# Antibody variants against an ABM domain-containing protein

The target is an ABM domain-containing protein: MINVGFYYKVKRGFEKDFENKFKEVLSYLRANADGFVDAKLYKNVDEPSEYLIYSVWRDLDSFKKFVSSSAYKNTVNYGKSIIESKPIHRILQEIND

The starting antibody Fv, numbered sequentially along each chain: VH: QVQLQESGPGLVKPSETLSLTCTVSGFSVSDGRLHWVRQAPGKGLEWLGVILSNGKAFYNTPFTSRLTISVDTSKNQFSLKLSSVTAADTAVYYCARFTDSSIFHWGQGTLVTVSS VL: EIVLTQSPDFQSVTPKEKVTITCRASQSVLDYLHWYQQKPDQSPKLLIKHATTLESGIPSRFSGSGSGTDFTLTINSLEAEDAATYYCQQTYQILTTFGQGTKLEIK

The predicted pose of the binder on its target:
């Protein structure tokens, strides 16, 4: 299992558009993305236009296959119109103790 | 040789619960993306819902309060329960599996009539 | 919910004619659009997957085109056995949906 965090700053007034697009992409991932496990959208309570998308994938290859897909490219193209800058992402391993 | 086969009562009384089972062979129900679709006589195809490999189910909006889809991995079956049925629920019911990897398998269909 | 609207609802056709059926999606489904044939008392039969890919065992007179929101199923010399109802389906979202159907009859 690998975890991926995408950090976004969304342009003021486009927060609902961003949230709606996440719902669409989540529905696509559930239907079509091999190795996709789950994803959640978090809103920063102190900075309301800042968001985290946290996703869980079976392995790194599954995640890389998604980011190479036309669905991902279309999502990125849409995002350019509503986000302030390219998102930062981190690929993370859960530490259990 | 993937096969899906619906089974259950052909007649259900109004206000009661319609209960159907799909018996699967050639793959495990734990693989998920297991759907129910129905077709009223002379009408089009209507998607009812899906259950995923993690046990999470999604239902078509008109059915969210009445429909339950569940899995029995020990019998390699998944099931549909539709509560509070009316004559409008009379249809042929199909179980099916759809995946991005080009799997589009349908059961044979079973007619369920809702009548007093 | 993604609505699929087929056209026409019904068409009476002569054998060997070219037949065109359209499916319009209320929002983009990329190429996640599939075509089925259904004859009376039978399960739907997949013809075309992912807008353009002919399913194994389906005659080459069937073809599909389009992407995004506008899709077409073409039968390039109708056979009598092609009289059936045809449906489009999108699987872009987990809430899969079907078009209302197009019934073809032989004149």
């Amino acid at each position: 299992m690998i975890n991926v965090g995408f950090y976004y700053k969304v342009k003021r007034g486009f927060e609902k558009d961003f949230e709606n697009k996440f719902k669409e992409v989540l529905s696509y991932l559930r239907a079509n993305a091999d190795g996709f496990v789950d994803a959640k959208l978090y809103k920063n309570v102190d900075e309301p236009s800042e968001y985290l998308i946290y996703s869980v994938w079976r392995d790194l290859d599954s995640f890389k296959k998604f980011v190479s897909s036309s669905a991902y490219k279309n999502t990125v193209n849409y995002g350019k119109s509503i986000i302030e800058s390219k998102p930062i992402h981190r690929i993370l391993q859960e530490i259990n103790d | 040789q993937v096969q899906l086969q619906e089974s259950g009562p052909g007649l259900v009384k109004p206000s009661e619960t319609l209960s159907l089972t799909c018996t699967v062979s050639g793959f495990s129900v734990s693989d998920g993306r297991l759907h129910w679709v129905r077709q009223a006589p002379g009408k089009g195809l209507e998607w009812l819902g899906v259950i995923l490999s993690n046990g999470k189910a999604f239902y078509n909006t008109p059915f969210t309060s009445r429909l339950t889809i569940s899995v029995d991995t020990s019998k390699n079956q998944f099931s549909l329960k539709l509560s509070s049925v009316t004559a409008a629920d009379t249809a042929v019911y199909y179980c099916a599996r759809f995946t991005d990897s080009s799997i589009f398998h349908w059961g044979q269909g079973t007619l369920v009539t809702v009548s007093s | 919910e993604i609505v699929l609207t087929q056209s026409p609802d019904f068409q009476s056709v002569t054998p060997k004619e070219k037949v065109t059926i359209t499916c319009r999606a209320s929002q983009s489904v990329l190429d996640y659009l599939h075509w089925y044939q259904q004859k009376p008392d039978q399960s739907p039969k997949l013809l075309i997957k992912h807008a353009t890919t002919l399913e194994s065992g389906i005659p080459s007179r069937f073809s599909g085109s389009g992407s995004g929101t506008d899709f077409t199923l073409t039968i390039n010399s109708l056979e009598a056995e092609d009289a059936a109802t045809y449906y489009c389906q999108q699987t872009y979202q987990i809430l899969t949906t079907f078009g209302q159907g197009t019934k073809l009859e032989i004149k």

All structures and binding changes here are computational predictions, not laboratory observations.

## Heavy D100E

Heavy Asp100, in CDR-H3, rests against target Asn32. Does lengthening it to glutamate improve binding, or is it a liability?

Result: Neither; predicted binding is about the same. Glu100 keeps both the contact and the charge, and the starting design remains the parent.

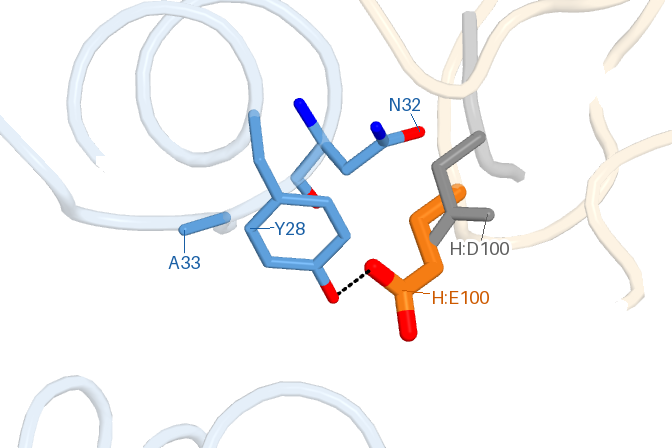
Heavy D100E, with the old side chain gray, the new one orange, and target Tyr28, Asn32 and Ala33 blue. These views use one predicted model apiece and draw its polar contacts as dashes; the text counts only contacts that most of the models share.

## Light Q93P

Light Gln93, in CDR-L3, touches target Ser27. Should a proline here be a priority?

Result: No; predicted binding falls sharply. The candidate has no reliable docked position, so the cause is uncertain, but proline may distort a loop that grips the target through its backbone.

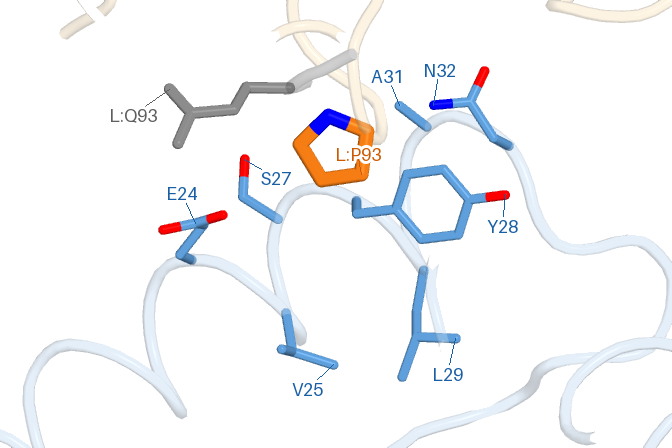
Light Q93P overlaid on the parent's pose, near target Glu24, Ser27, Tyr28 and Asn32.

## Light I94F

Light Ile94 lies against target Arg30 and Ala31, while its backbone hydrogen-bonds to target Ser27. True or false: phenylalanine here would favor binding.

Result: False; it is predicted to bind far worse than the parent. Its placement is uncertain, though the ring may be too bulky to sit against this helix.

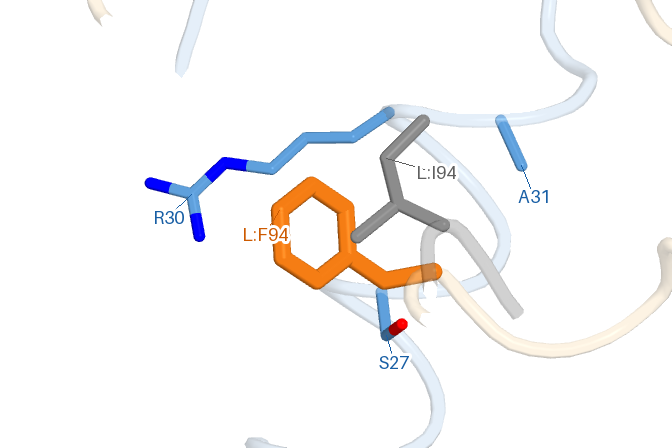
Light I94F superimposed on the parent's pose, with target Ser27, Arg30 and Ala31.

## Light Y32Q

Light Tyr32, in CDR-L1, hydrogen-bonds to target Tyr28 and packs against both it and target Asn32. Does a glutamine candidate at least match the parent?

Result: No, its predicted binding falls far short. No dependable complex emerges. Glutamine can form hydrogen bonds, but probably cannot replace the ring's broad surface.

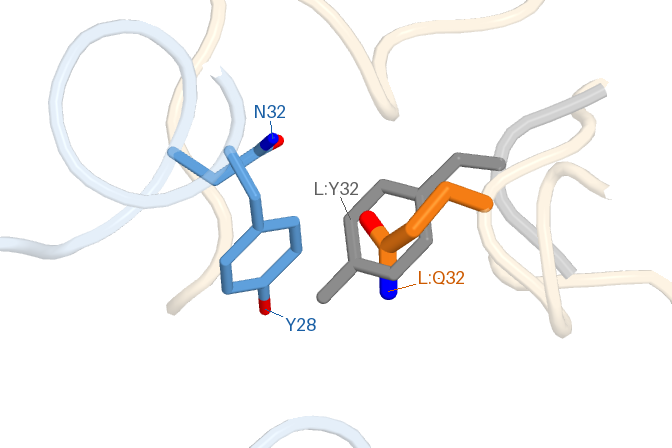
Light Y32Q beside target Tyr28 and Asn32.

## Light Y92G

Light Tyr92, in CDR-L3, lies against target Glu24 and Tyr28. It hydrogen-bonds to that glutamate and, through its backbone, to target Asn32. True or false: a glycine candidate binds less tightly than the parent.

Result: True, and by a wide predicted margin. The model cannot place it with confidence. Glycine removes the whole side chain and may also loosen the loop.

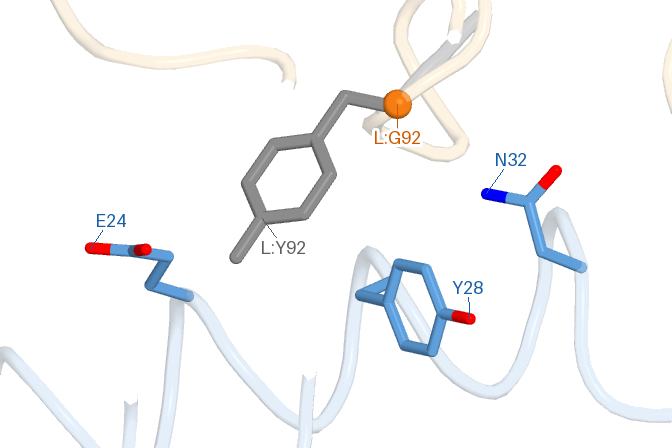
Light Y92G overlaid on the parent's pose, with target Glu24, Tyr28 and Asn32.

## Light Y92T

Threonine puts a short, branched side chain where light Tyr92 meets target Glu24 and Tyr28. What is the verdict?

Result: Unfavorable; predicted binding drops steeply. The docking is again unresolved, but threonine presumably lacks tyrosine's reach, despite having a hydroxyl.

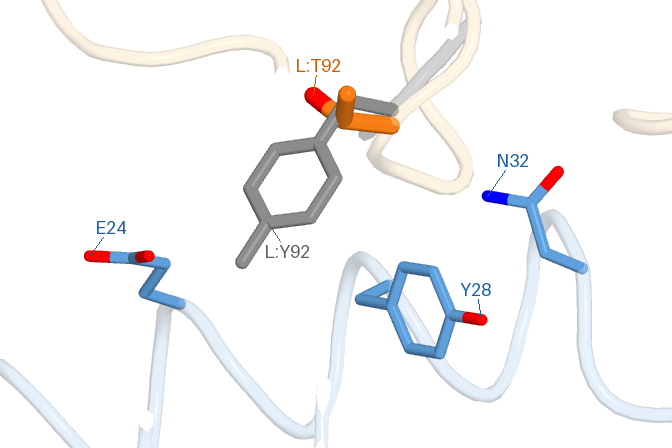
Light Y92T set on the parent's pose, with target Glu24, Tyr28 and Asn32.

## Heavy D100S

Serine makes heavy Asp100, which touches target Asn32, smaller and uncharged. Is that an improvement or a liability?

Result: It improves predicted binding, and this candidate becomes the parent. Ser100 keeps the packing and adds hydrogen bonds to the target's Asn32 backbone and Asp34. Removing a negative charge near Asp34 may also help, which would fit glutamate bringing no gain.

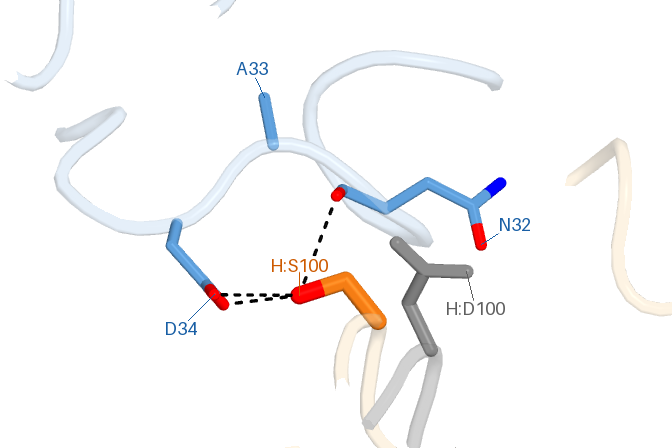
Heavy D100S with target Asn32, Ala33 and Asp34.

## Heavy F58E

Heavy Phe58, in CDR-H2, leans on target Arg30. Does glutamate, opposite in charge to arginine, deserve priority?

Result: No; predicted binding is much weaker. There is no trustworthy pose to inspect, but the ring's packing may be worth more than the added charge.

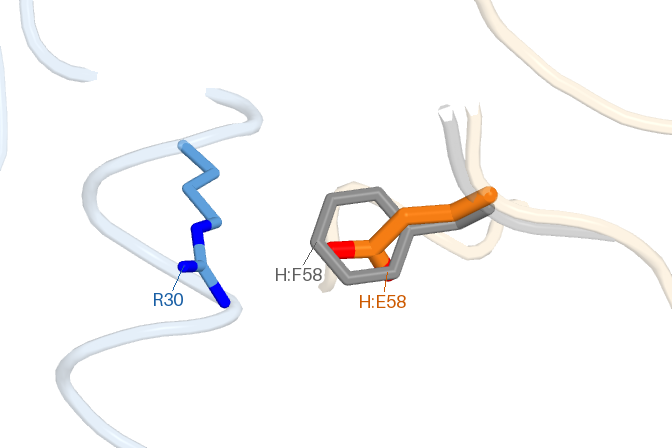
Heavy F58E overlaid on the parent's pose, beside target Arg30.

## Light I94L

Light Ile94 contacts target Ser27, Arg30 and Ala31. True or false: its isomer leucine would favor binding.

Result: True, as modelled, and the mutation joins heavy D100S in the parent. Leu94 still packs against target Arg30 and Ala31 and keeps a backbone hydrogen bond to Ser27, though the backbone-to-backbone one disappears. These contacts do not explain the gain; leucine's branching may simply fit better.

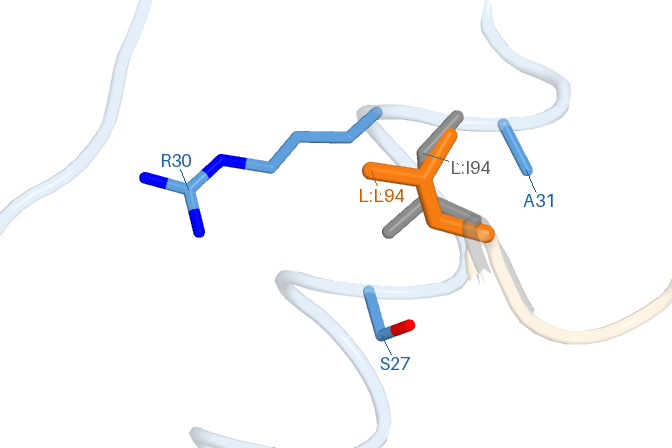
Light I94L with target Ser27, Arg30 and Ala31.

## Light Y92G alongside heavy Ser100 and light Leu94

In the updated parent, light Tyr92 still engages target Glu24, Tyr28 and Asn32. Can a glycine candidate match this parent?

Result: No, it falls far short in predicted binding. Gly92 only grazes target Tyr28 and Asn32, and light Leu30 loses contact with target Ala71. The tyrosine may therefore help seat the neighboring loop too.

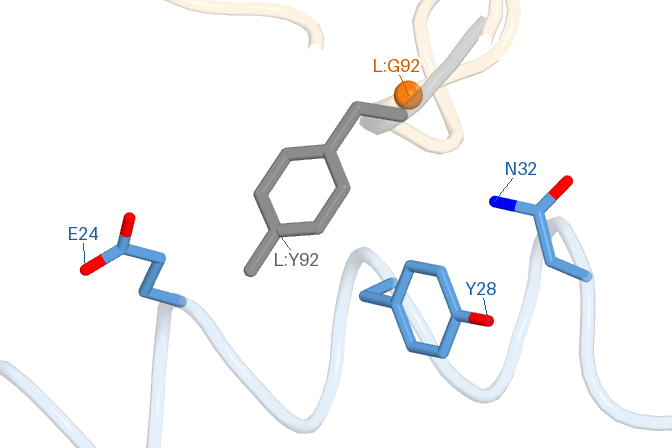
Light Y92G near target Glu24, Tyr28 and Asn32.

## Heavy S100T

Heavy Ser100 hydrogen-bonds to the target's Asn32 backbone and Asp34. True or false: a threonine candidate binds less tightly than the parent.

Result: True; predicted binding declines, so serine stays. Thr100 makes the same contacts, leaving the loss unexplained. Its extra methyl group may sit awkwardly beside the target.

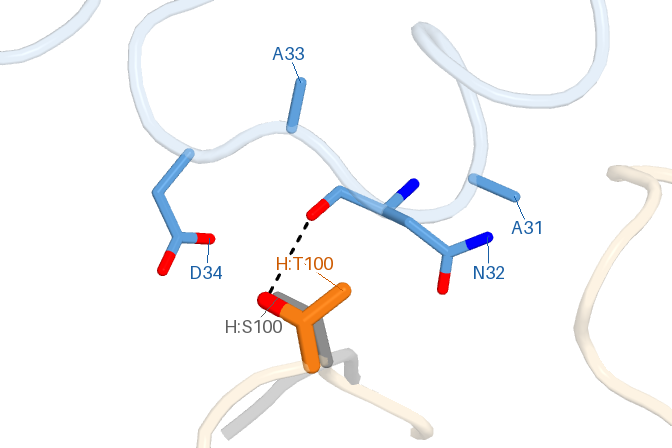
Heavy S100T with target Ala31, Asn32, Ala33 and Asp34.

## Light D31E

Light Asp31, in CDR-L1, has no consistent contact with the target. What is the verdict on glutamate here?

Result: Favorable; predicted binding rises, and the mutation is carried forward. Glu31 hydrogen-bonds to target Ser70, while light Leu30 gains packing against target Asn74. The extra methylene probably supplies the reach to this helical patch.

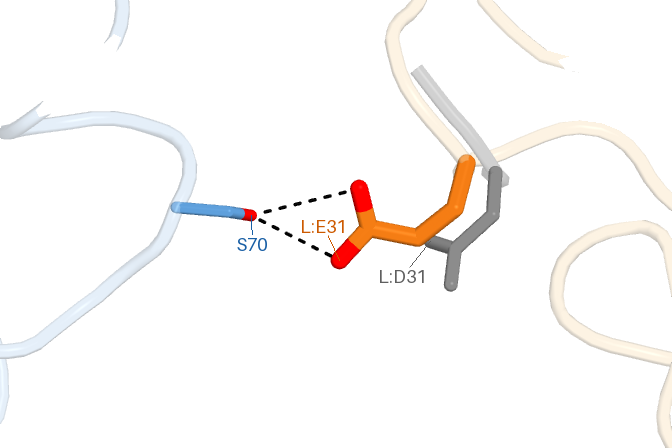
Light D31E beside target Ser70.

## Light L94S

Light Leu94 covers target Arg30 and Ala31, with its backbone bonded to target Ser27. Does a small, polar serine help or hurt?

Result: It is a large predicted liability. Ser94 adds hydrogen bonds to target Ser27 and still touches Ala31, but loses Arg30. The new bonds apparently cannot repay the lost hydrophobic packing.

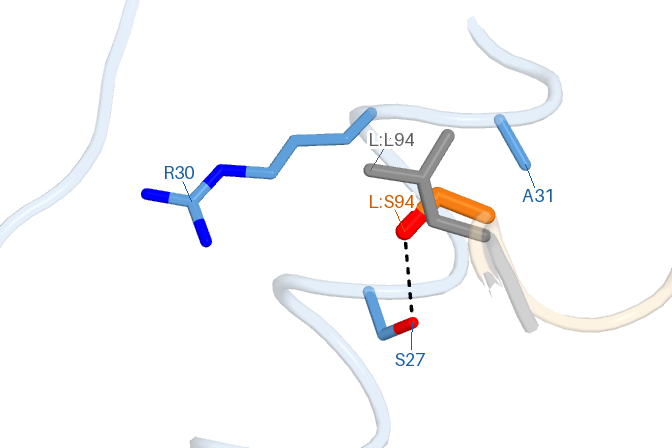
Light L94S with target Ser27, Arg30 and Ala31.

## Heavy F58Y

Tyrosine adds a hydroxyl to heavy Phe58, the ring against target Arg30. Should this candidate be prioritized?

Result: There is no particular reason; predicted binding hardly changes, and the parent stays. Tyr58 keeps the packing and hydrogen-bonds to target Arg30, while positively charged heavy Lys56 is no longer close to that arginine. The cost of displacing water may offset these apparent benefits.

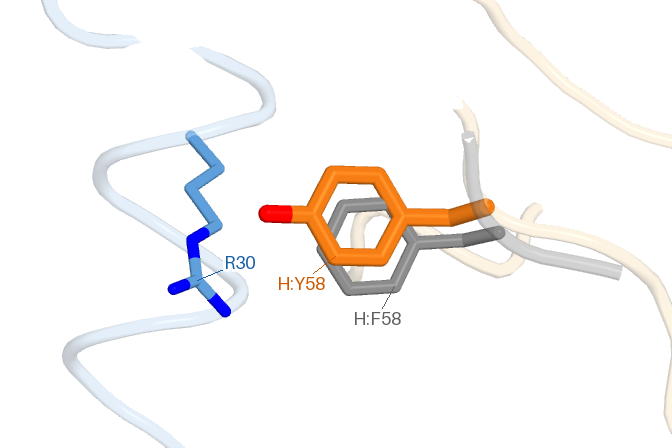
Heavy F58Y beside target Arg30.

## Heavy F58E alongside light Glu31 and Leu94

Heavy Phe58 still rests on target Arg30 in the current parent. True or false: glutamate would favor binding in this setting.

Result: False; it is predicted to weaken binding. Glu58 forms a salt bridge with target Arg30, and heavy Lys56 is no longer near that arginine, but the packing is gone. With tyrosine tolerated, the aromatic surface seems to be what matters.

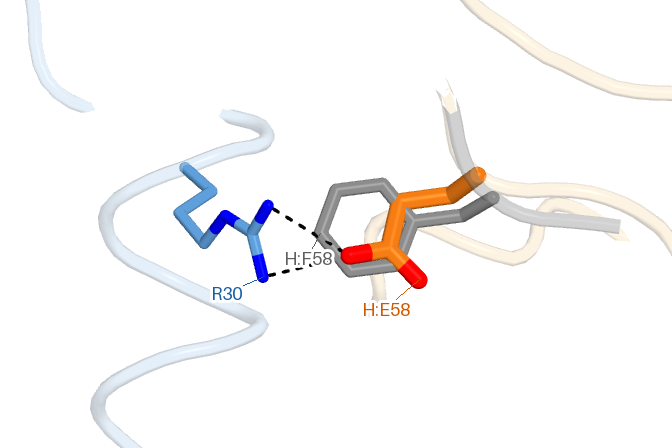
Heavy F58E beside target Arg30.

## Light Y92N

Light Tyr92 spans target Glu24 and Tyr28, with its backbone bonded to target Asn32. Does an asparagine candidate clear the bar set by the parent?

Result: No, it is predicted to fall far below it. Asn92 keeps only the backbone bond. Light Leu94 gains a backbone-to-backbone bond with target Ser27, while light Glu31 loses target Ser70. As with glycine and threonine, losing the ring and its reach is the likely cause.

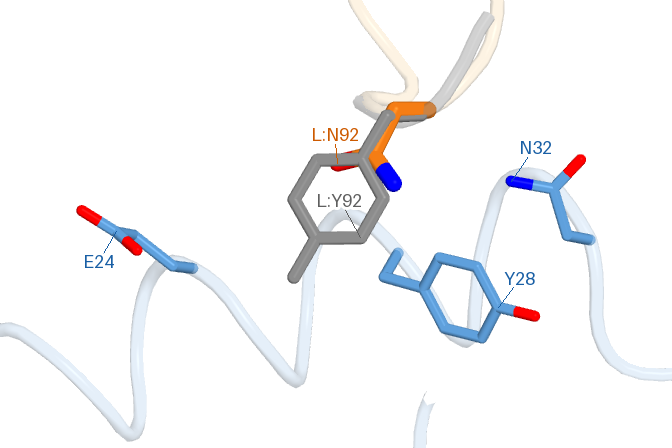
Light Y92N with target Glu24, Tyr28 and Asn32.

## Heavy D100S with light D31E and I94L

The top-ranked design carries these three mutations: VH: QVQLQESGPGLVKPSETLSLTCTVSGFSVSDGRLHWVRQAPGKGLEWLGVILSNGKAFYNTPFTSRLTISVDTSKNQFSLKLSSVTAADTAVYYCARFTSSSIFHWGQGTLVTVSS VL: EIVLTQSPDFQSVTPKEKVTITCRASQSVLEYLHWYQQKPDQSPKLLIKHATTLESGIPSRFSGSGSGTDFTLTINSLEAEDAATYYCQQTYQLLTTFGQGTKLEIK

It is predicted to bind far better than the starting design, and its interface is modelled with confidence.

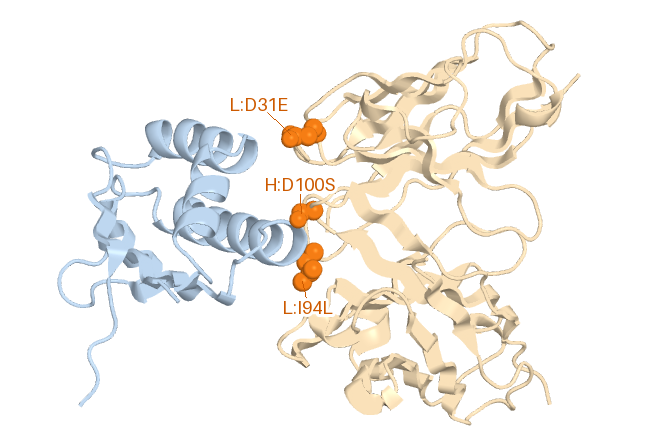
The whole complex, with the target pale blue, the binder pale orange, and heavy Ser100, light Glu31 and light Leu94 as orange spheres.

## What this target wants from a binder

The predictions favor close packing along the target helix from Glu24 to Asn32. Light Tyr32 and Tyr92 supply rings and hydrogen bonds around target Tyr28. Target Arg30 is best met by phenylalanine or tyrosine at heavy 58 and a medium-sized aliphatic side chain, preferably leucine, at light 94.

Polar positions appear to depend on size. Heavy 100 favors a small, neutral serine bonded to the target's Asn32 backbone; its bond to target Asp34 is absent from the final model. Heavy Arg33, never varied, forms a salt bridge with that aspartate and bonds to the nearby target backbone. Light 31 favors glutamate, long enough to reach target Ser70.

The predictions argue against proline at light 93, phenylalanine or serine at light 94, and threonine at heavy 100. They also disfavor giving up the aromatic or aliphatic packing here, even in exchange for a hydrogen bond or a salt bridge.